The target was a bacterial acyl carrier protein.

Target sequence: MMVFEAIAELVAERVEKDVSEITMESNFRDLGIDSLDTVELLMNLEDKLGIEIELDQKVETVGDLVAFIESKQA

Starting antibody Fv, numbered sequentially along each chain: VH: QVQLQQSGPRLVRPSQTLSLTCAISGDSVDRNYRAWSWIRQSPSRGLEWLGRTATVMWESNDYAVSVKSRITVNPDTSRNQFTLQLNSVTPEDTALYYCARTPLRRGEPRFAFDYWGQGTLVTVSS VL: QSALTQPASVSGSPGQSITISCTGTSSNIGNYKYVSWYQQHPDKAPKVLLYEVSKRPSGVSSRFSGSKSGNTASLTISGLQAEDQADYHCSSLASNHETVFGGGTKLTVL

All structures and binding outcomes described here were predicted by a model, not measured.

The first design combined VH p.Met57Val and p.Leu104Phe. Met57, in CDR-H2, had lain against target Phe28, Thr38, Leu55 and Val59, and Leu104, in CDR-H3, against target Val39. Predicted affinity decreased. The phenylalanine added target Leu36, but the valine reached only target Leu55 and Gln57, and three hydrogen bonds disappeared elsewhere. Lost hydrophobic contact was a plausible cause, although neither swap was tested alone.

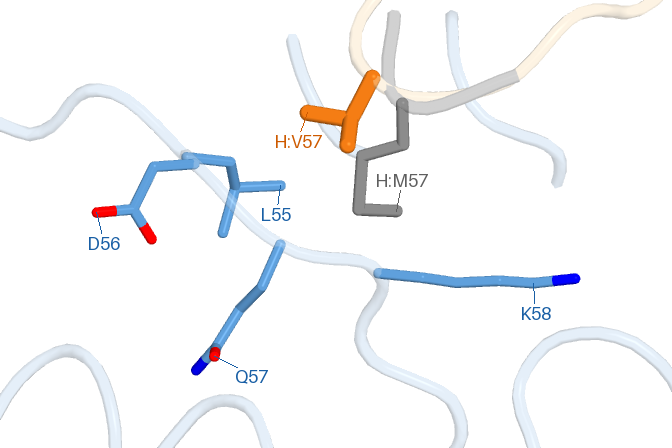
VH p.Met57Val near target Leu55 to Lys58, with the old binder overlaid on the new pose (old side chain gray, new orange, target blue). Only one of the repeated predictions is pictured each time, with dashes for its possible hydrogen bonds; the text goes by what most predictions agree on, which may be fewer bonds.

VH p.Tyr33Thr was next paired with VH p.Ser60Gly. Tyr33 had touched target Val39 and Glu54 and hydrogen-bonded to the target Leu55 backbone, while Ser60 had met target Asp34 and hydrogen-bonded to target Ser35. The design was a far poorer predicted binder. No reliable arrangement of the complex emerged, so contacts could not explain the loss.

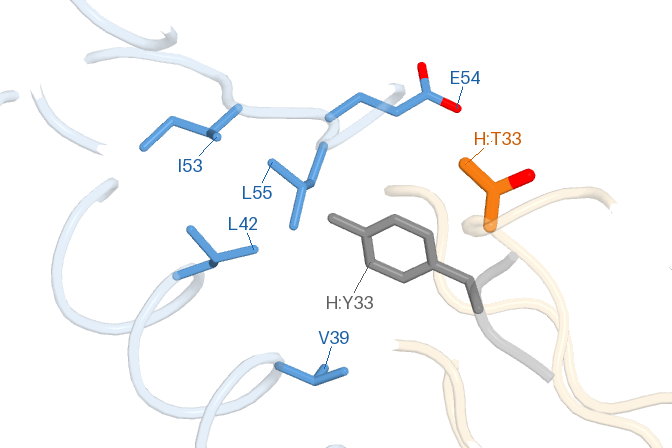
VH p.Tyr33Thr with target Val39, Glu54 and Leu55.

VH p.Arg52Leu replaced a CDR-H2 arginine that rested on target Leu36. Predicted affinity was essentially unchanged, and the parent sequence was kept. The leucine only grazed that residue, and VL Tyr34 shifted from target Glu40 to Met43, suggesting that the arginine contributed little overall.

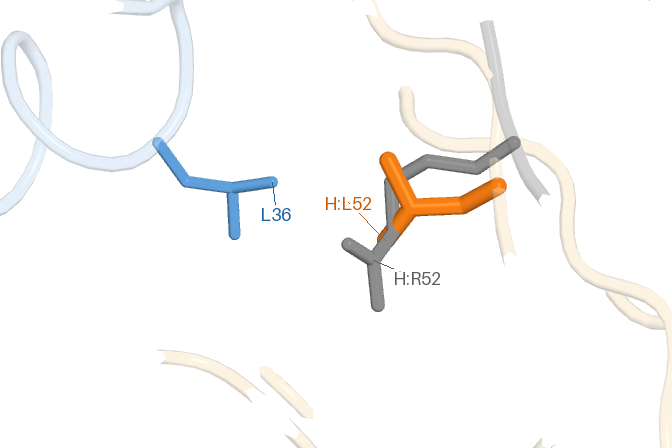
VH p.Arg52Leu beside target Leu36.

VH p.Met57Lys and p.Trp58Ser altered the methionine lying on target Phe28, Thr38, Leu55 and Val59, and its neighbour, which touched target Phe28 and Arg29 and made a backbone hydrogen bond to target Ser35. Together they were predicted to weaken binding greatly. The lysine found no lasting partner, and the serine met only target Lys58. Polar side chains probably suited the surface around target Phe28 poorly.

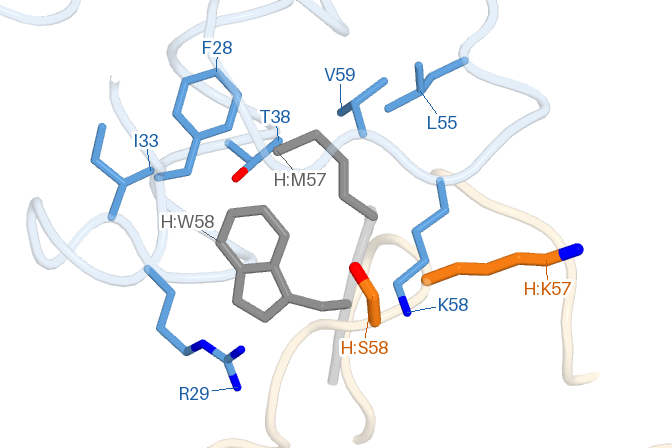
VH p.Met57Lys and p.Trp58Ser with target Phe28, Arg29, Thr38 and Lys58.

Another design joined VH p.Arg52Ala, at the arginine touching target Leu36, with VL p.Tyr32Pro, at a CDR-L1 position lacking stable target contact. Predicted affinity stayed about level, and neither swap was retained. Neither new residue engaged the target, again implying that the arginine was dispensable.

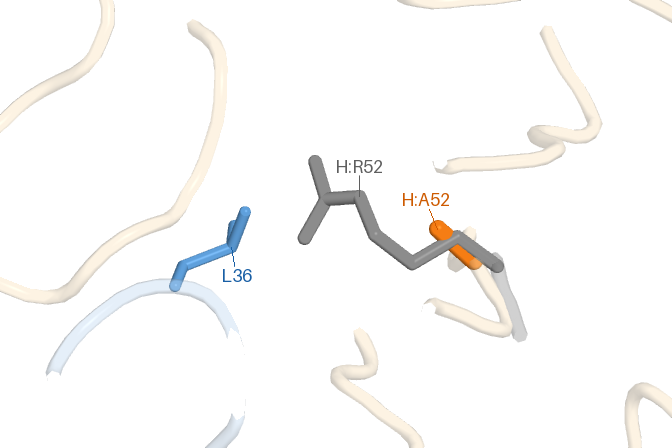
VH p.Arg52Ala beside target Leu36.

VL p.Ser95Ala removed a CDR-L3 hydroxyl that had no consistent target partner. It made no appreciable difference to predicted binding and was not carried forward. The alanine also stayed clear of the target, which probably explained the result.

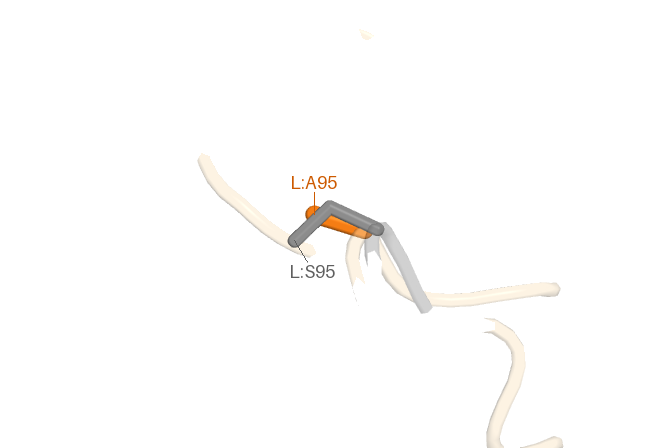
VL p.Ser95Ala, with no target residue near enough to draw.

VH p.Ala54Leu enlarged a CDR-H2 residue whose backbone hydrogen-bonded to target Ser35. Predicted affinity increased, and this design became the parent sequence. The leucine settled against target Ser35 and Leu36, VH Tyr33 and Met57 both reached target Leu42, and VH Met57 gained a backbone-to-backbone hydrogen bond with target Val59. The added nonpolar bulk appeared to seat the loop more snugly, outweighing a few contacts lost nearby.

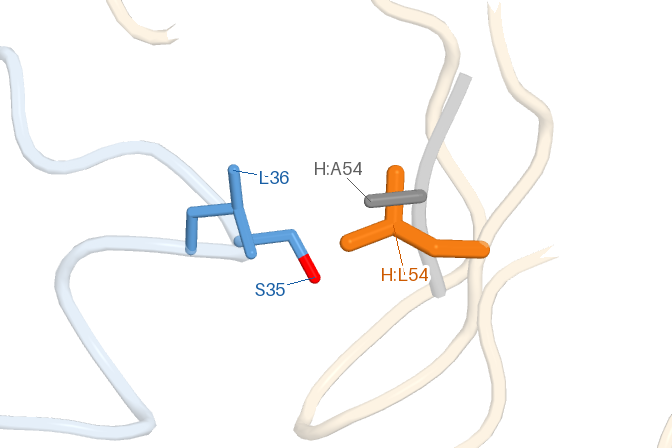
VH p.Ala54Leu with target Ser35 and Leu36.

On this background, VH p.Ser60Tyr was combined with VL p.His97Arg. The serine now only brushed target Ser35, whereas the histidine hydrogen-bonded to target Asp34 and Asp37 and touched target Leu36. The result was a poorer predicted binder. The tyrosine contacted target Asp34, Ser35 and Thr38, and the arginine formed salt bridges with both aspartates but approached target Arg14. Charge repulsion, or the hydrophobic contacts lost by VH Leu54 and Met57, may have outweighed those gains.

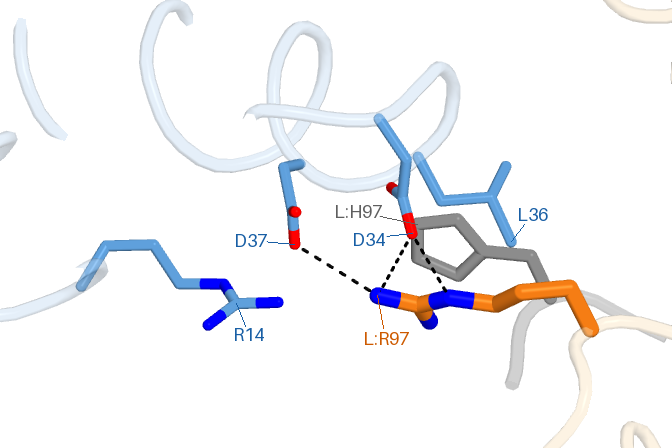
VL p.His97Arg with target Arg14, Asp34, Leu36 and Asp37.

VH p.Trp58Leu and VL p.Tyr34His followed. The tryptophan had spanned target Phe28, Arg29, Asp34, Ser35 and Thr38, and the tyrosine had hydrogen-bonded to target Glu40. Predicted affinity decreased sharply. The histidine preserved that bond and added target Met43, but the leucine merely skimmed target Ser35 and Lys58. Loss of the broad indole ring seemed the likelier cause, though it was not isolated.

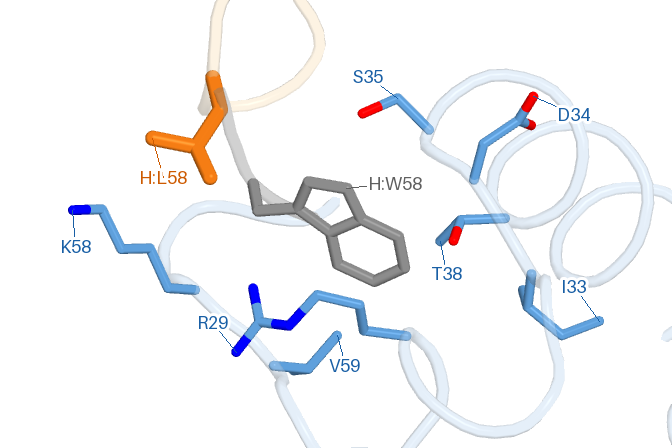
VH p.Trp58Leu with target Arg29, Asp34, Ser35, Thr38 and Lys58.

VH p.Arg106Leu replaced a CDR-H3 arginine that formed salt bridges with target Glu46 and Asp47. This swap was predicted to weaken binding. The leucine held no stable contact, consistent with this acidic stretch of helix preferring a long, positively charged partner.

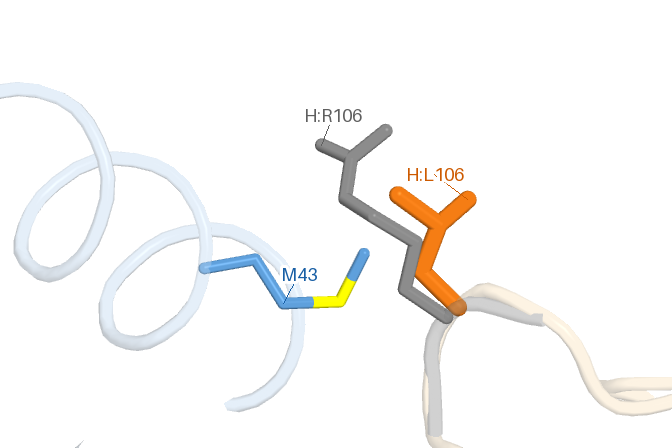
VH p.Arg106Leu near target Met43, with the old binder overlaid on the new pose.

VH p.Met57Glu was then tested alongside VL p.His97Arg. The methionine had nestled among target Phe28, Thr38, Leu42, Leu55, Val59 and Leu65, and the histidine had bonded to target Asp34 and Asp37. A large decrease in predicted affinity followed. The arginine again paired with both aspartates, but the glutamate kept only target Thr38 and a hydrogen bond to the target Val59 backbone, and VH Trp58 lost much of its packing. A charge was probably ill suited to this nonpolar pocket, although the arginine may have shared responsibility.

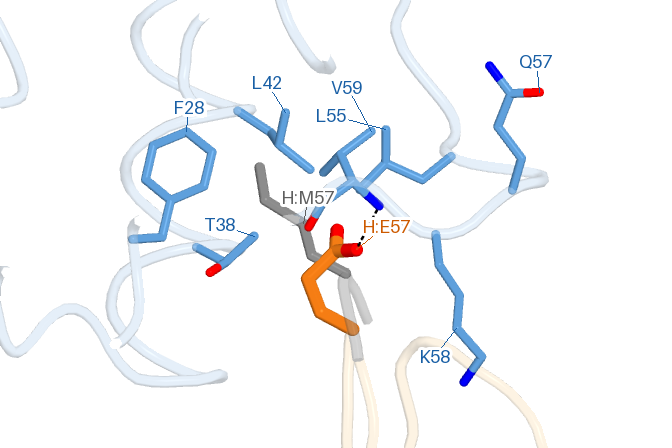
VH p.Met57Glu with target Phe28, Thr38, Leu42 and Val59.

In CDR-H1, VH p.Asn32Phe and p.Tyr33Asn changed two residues that hydrogen-bonded to the target Leu55 backbone; the tyrosine also touched target Leu42. The pair gave a better predicted binder and entered the parent sequence. The phenylalanine lay along target Leu55, Asp56, Gln57 and Lys58, while the new asparagine scarcely reached target Leu42. Aromatic packing along this loop may have more than repaid the lost hydrogen bonds, but neither swap could be credited separately.

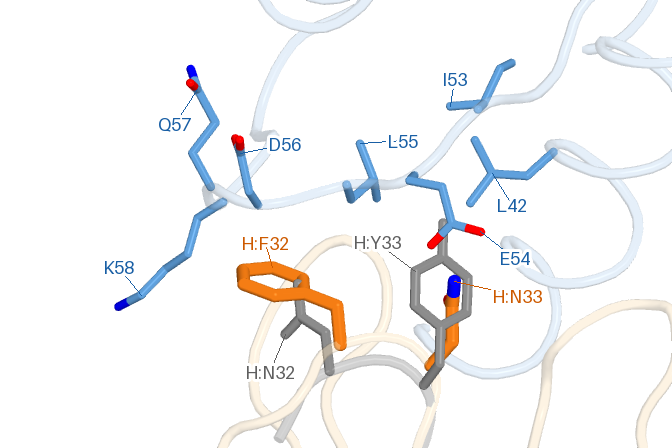
VH p.Asn32Phe and p.Tyr33Asn with target Leu42 and Ile53 to Lys58.

VH p.Met57Leu exchanged one hydrophobic residue for another at the position contacting target Phe28, Thr38, Leu42, Val59 and Leu65. Predicted affinity decreased. The leucine kept the backbone hydrogen bond and most contacts, but touched target Leu55 instead of Leu65. Methionine's longer, unbranched chain probably fitted deeper, in keeping with the earlier designs carrying valine, lysine or glutamate here.

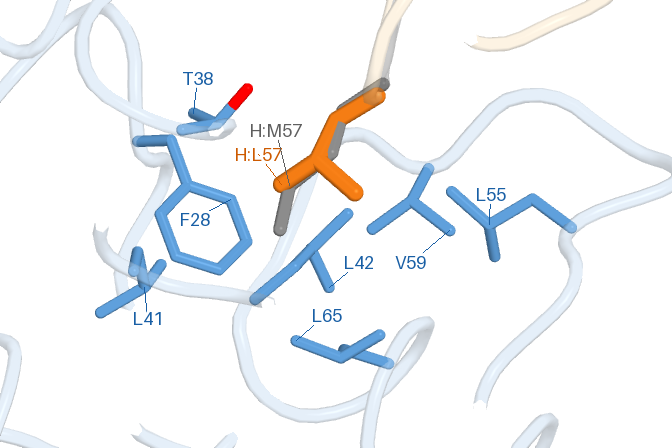
VH p.Met57Leu with target Phe28, Leu42, Leu55, Val59 and Leu65.

VH p.Val56Tyr placed an aromatic ring where valine had met target Thr38 and Val39. Binding was predicted to weaken markedly. The tyrosine retained both contacts and added target Leu42 and Leu55, while VH Phe111 lost target Leu36. These changes did not readily explain so large a decline, though crowding was possible.

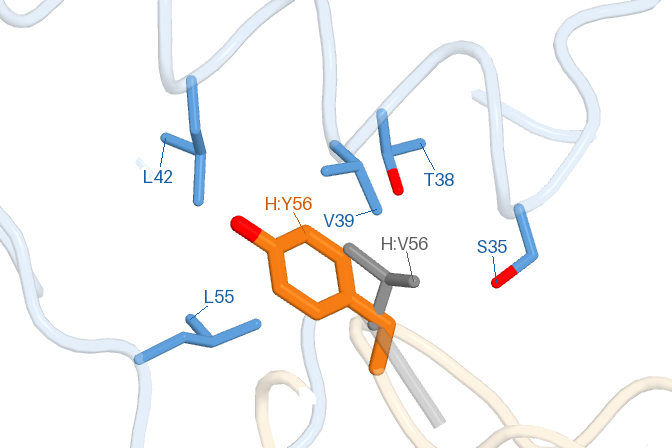
VH p.Val56Tyr with target Thr38, Val39, Leu42 and Leu55.

VH p.Thr55Leu and p.Arg110Thr replaced a CDR-H2 threonine without persistent target contact and a CDR-H3 arginine lying on target Met43. They were predicted to strengthen binding, and both were kept. The leucine leaned on target Lys58, and the new threonine lightly touched target Val39. Either the added packing or the removal of a bulky charged side chain could have helped.

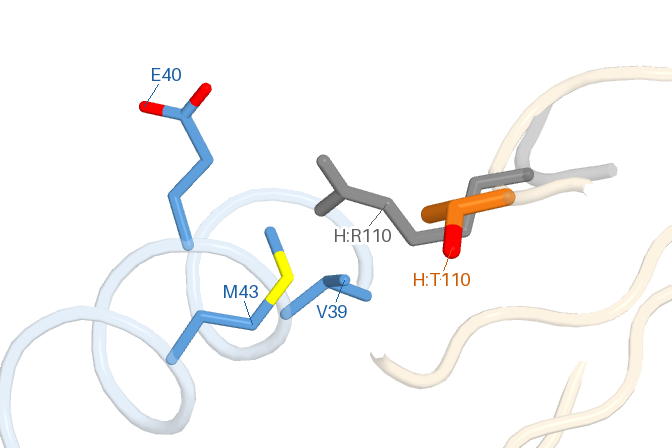
VH p.Arg110Thr with target Val39, Glu40 and Met43.

This last design was the best overall and a far better predicted binder than the starting antibody, with a confidently modelled interface. It carried VH p.Asn32Phe, p.Tyr33Asn, p.Ala54Leu, p.Thr55Leu and p.Arg110Thr, with VL unchanged.

Final sequence: VH: QVQLQQSGPRLVRPSQTLSLTCAISGDSVDRFNRAWSWIRQSPSRGLEWLGRTLLVMWESNDYAVSVKSRITVNPDTSRNQFTLQLNSVTPEDTALYYCARTPLRRGEPTFAFDYWGQGTLVTVSS VL: QSALTQPASVSGSPGQSITISCTGTSSNIGNYKYVSWYQQHPDKAPKVLLYEVSKRPSGVSSRFSGSKSGNTASLTISGLQAEDQADYHCSSLASNHETVFGGGTKLTVL

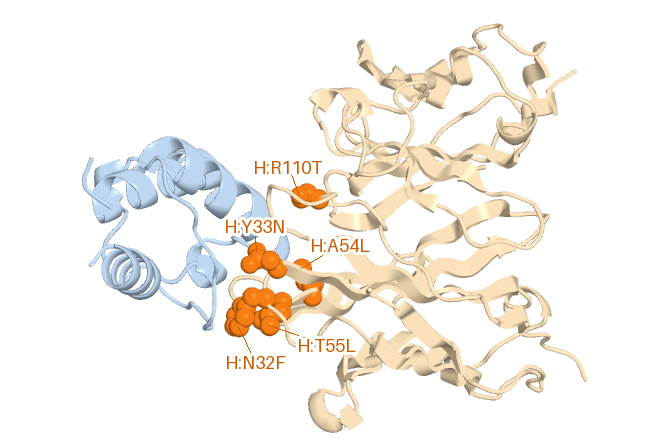
The final complex, with the target pale blue, the binder pale orange and side chains differing from the start as orange spheres.

Overall, the predictions favored a hydrophobic CDR-H2 core: flexible VH Met57 in the pocket formed by target Phe28, Leu42, Val59 and Leu65, broad VH Trp58 beside it, compact VH Val56, and VH Leu54 against target Ser35 and Leu36. Aromatic VH Phe32 and nonpolar VH Leu55 covered the loop around target Lys58, although each arrived with a second swap. The acidic patches were met by charged or polar partners: VH Arg105 and Arg106 at target Glu46, Asp47 and Glu52, VL Tyr34 at target Glu40, and VL His97 at target Asp34 and Asp37. VH position 52 and VL positions 32 and 95 tolerated the swaps tried. The predictions disfavored leucine at VH 57 or 106 and tyrosine at VH 56 and, in paired swaps, charge at VH 57, smaller residues at VH 58 and arginine at VL 97.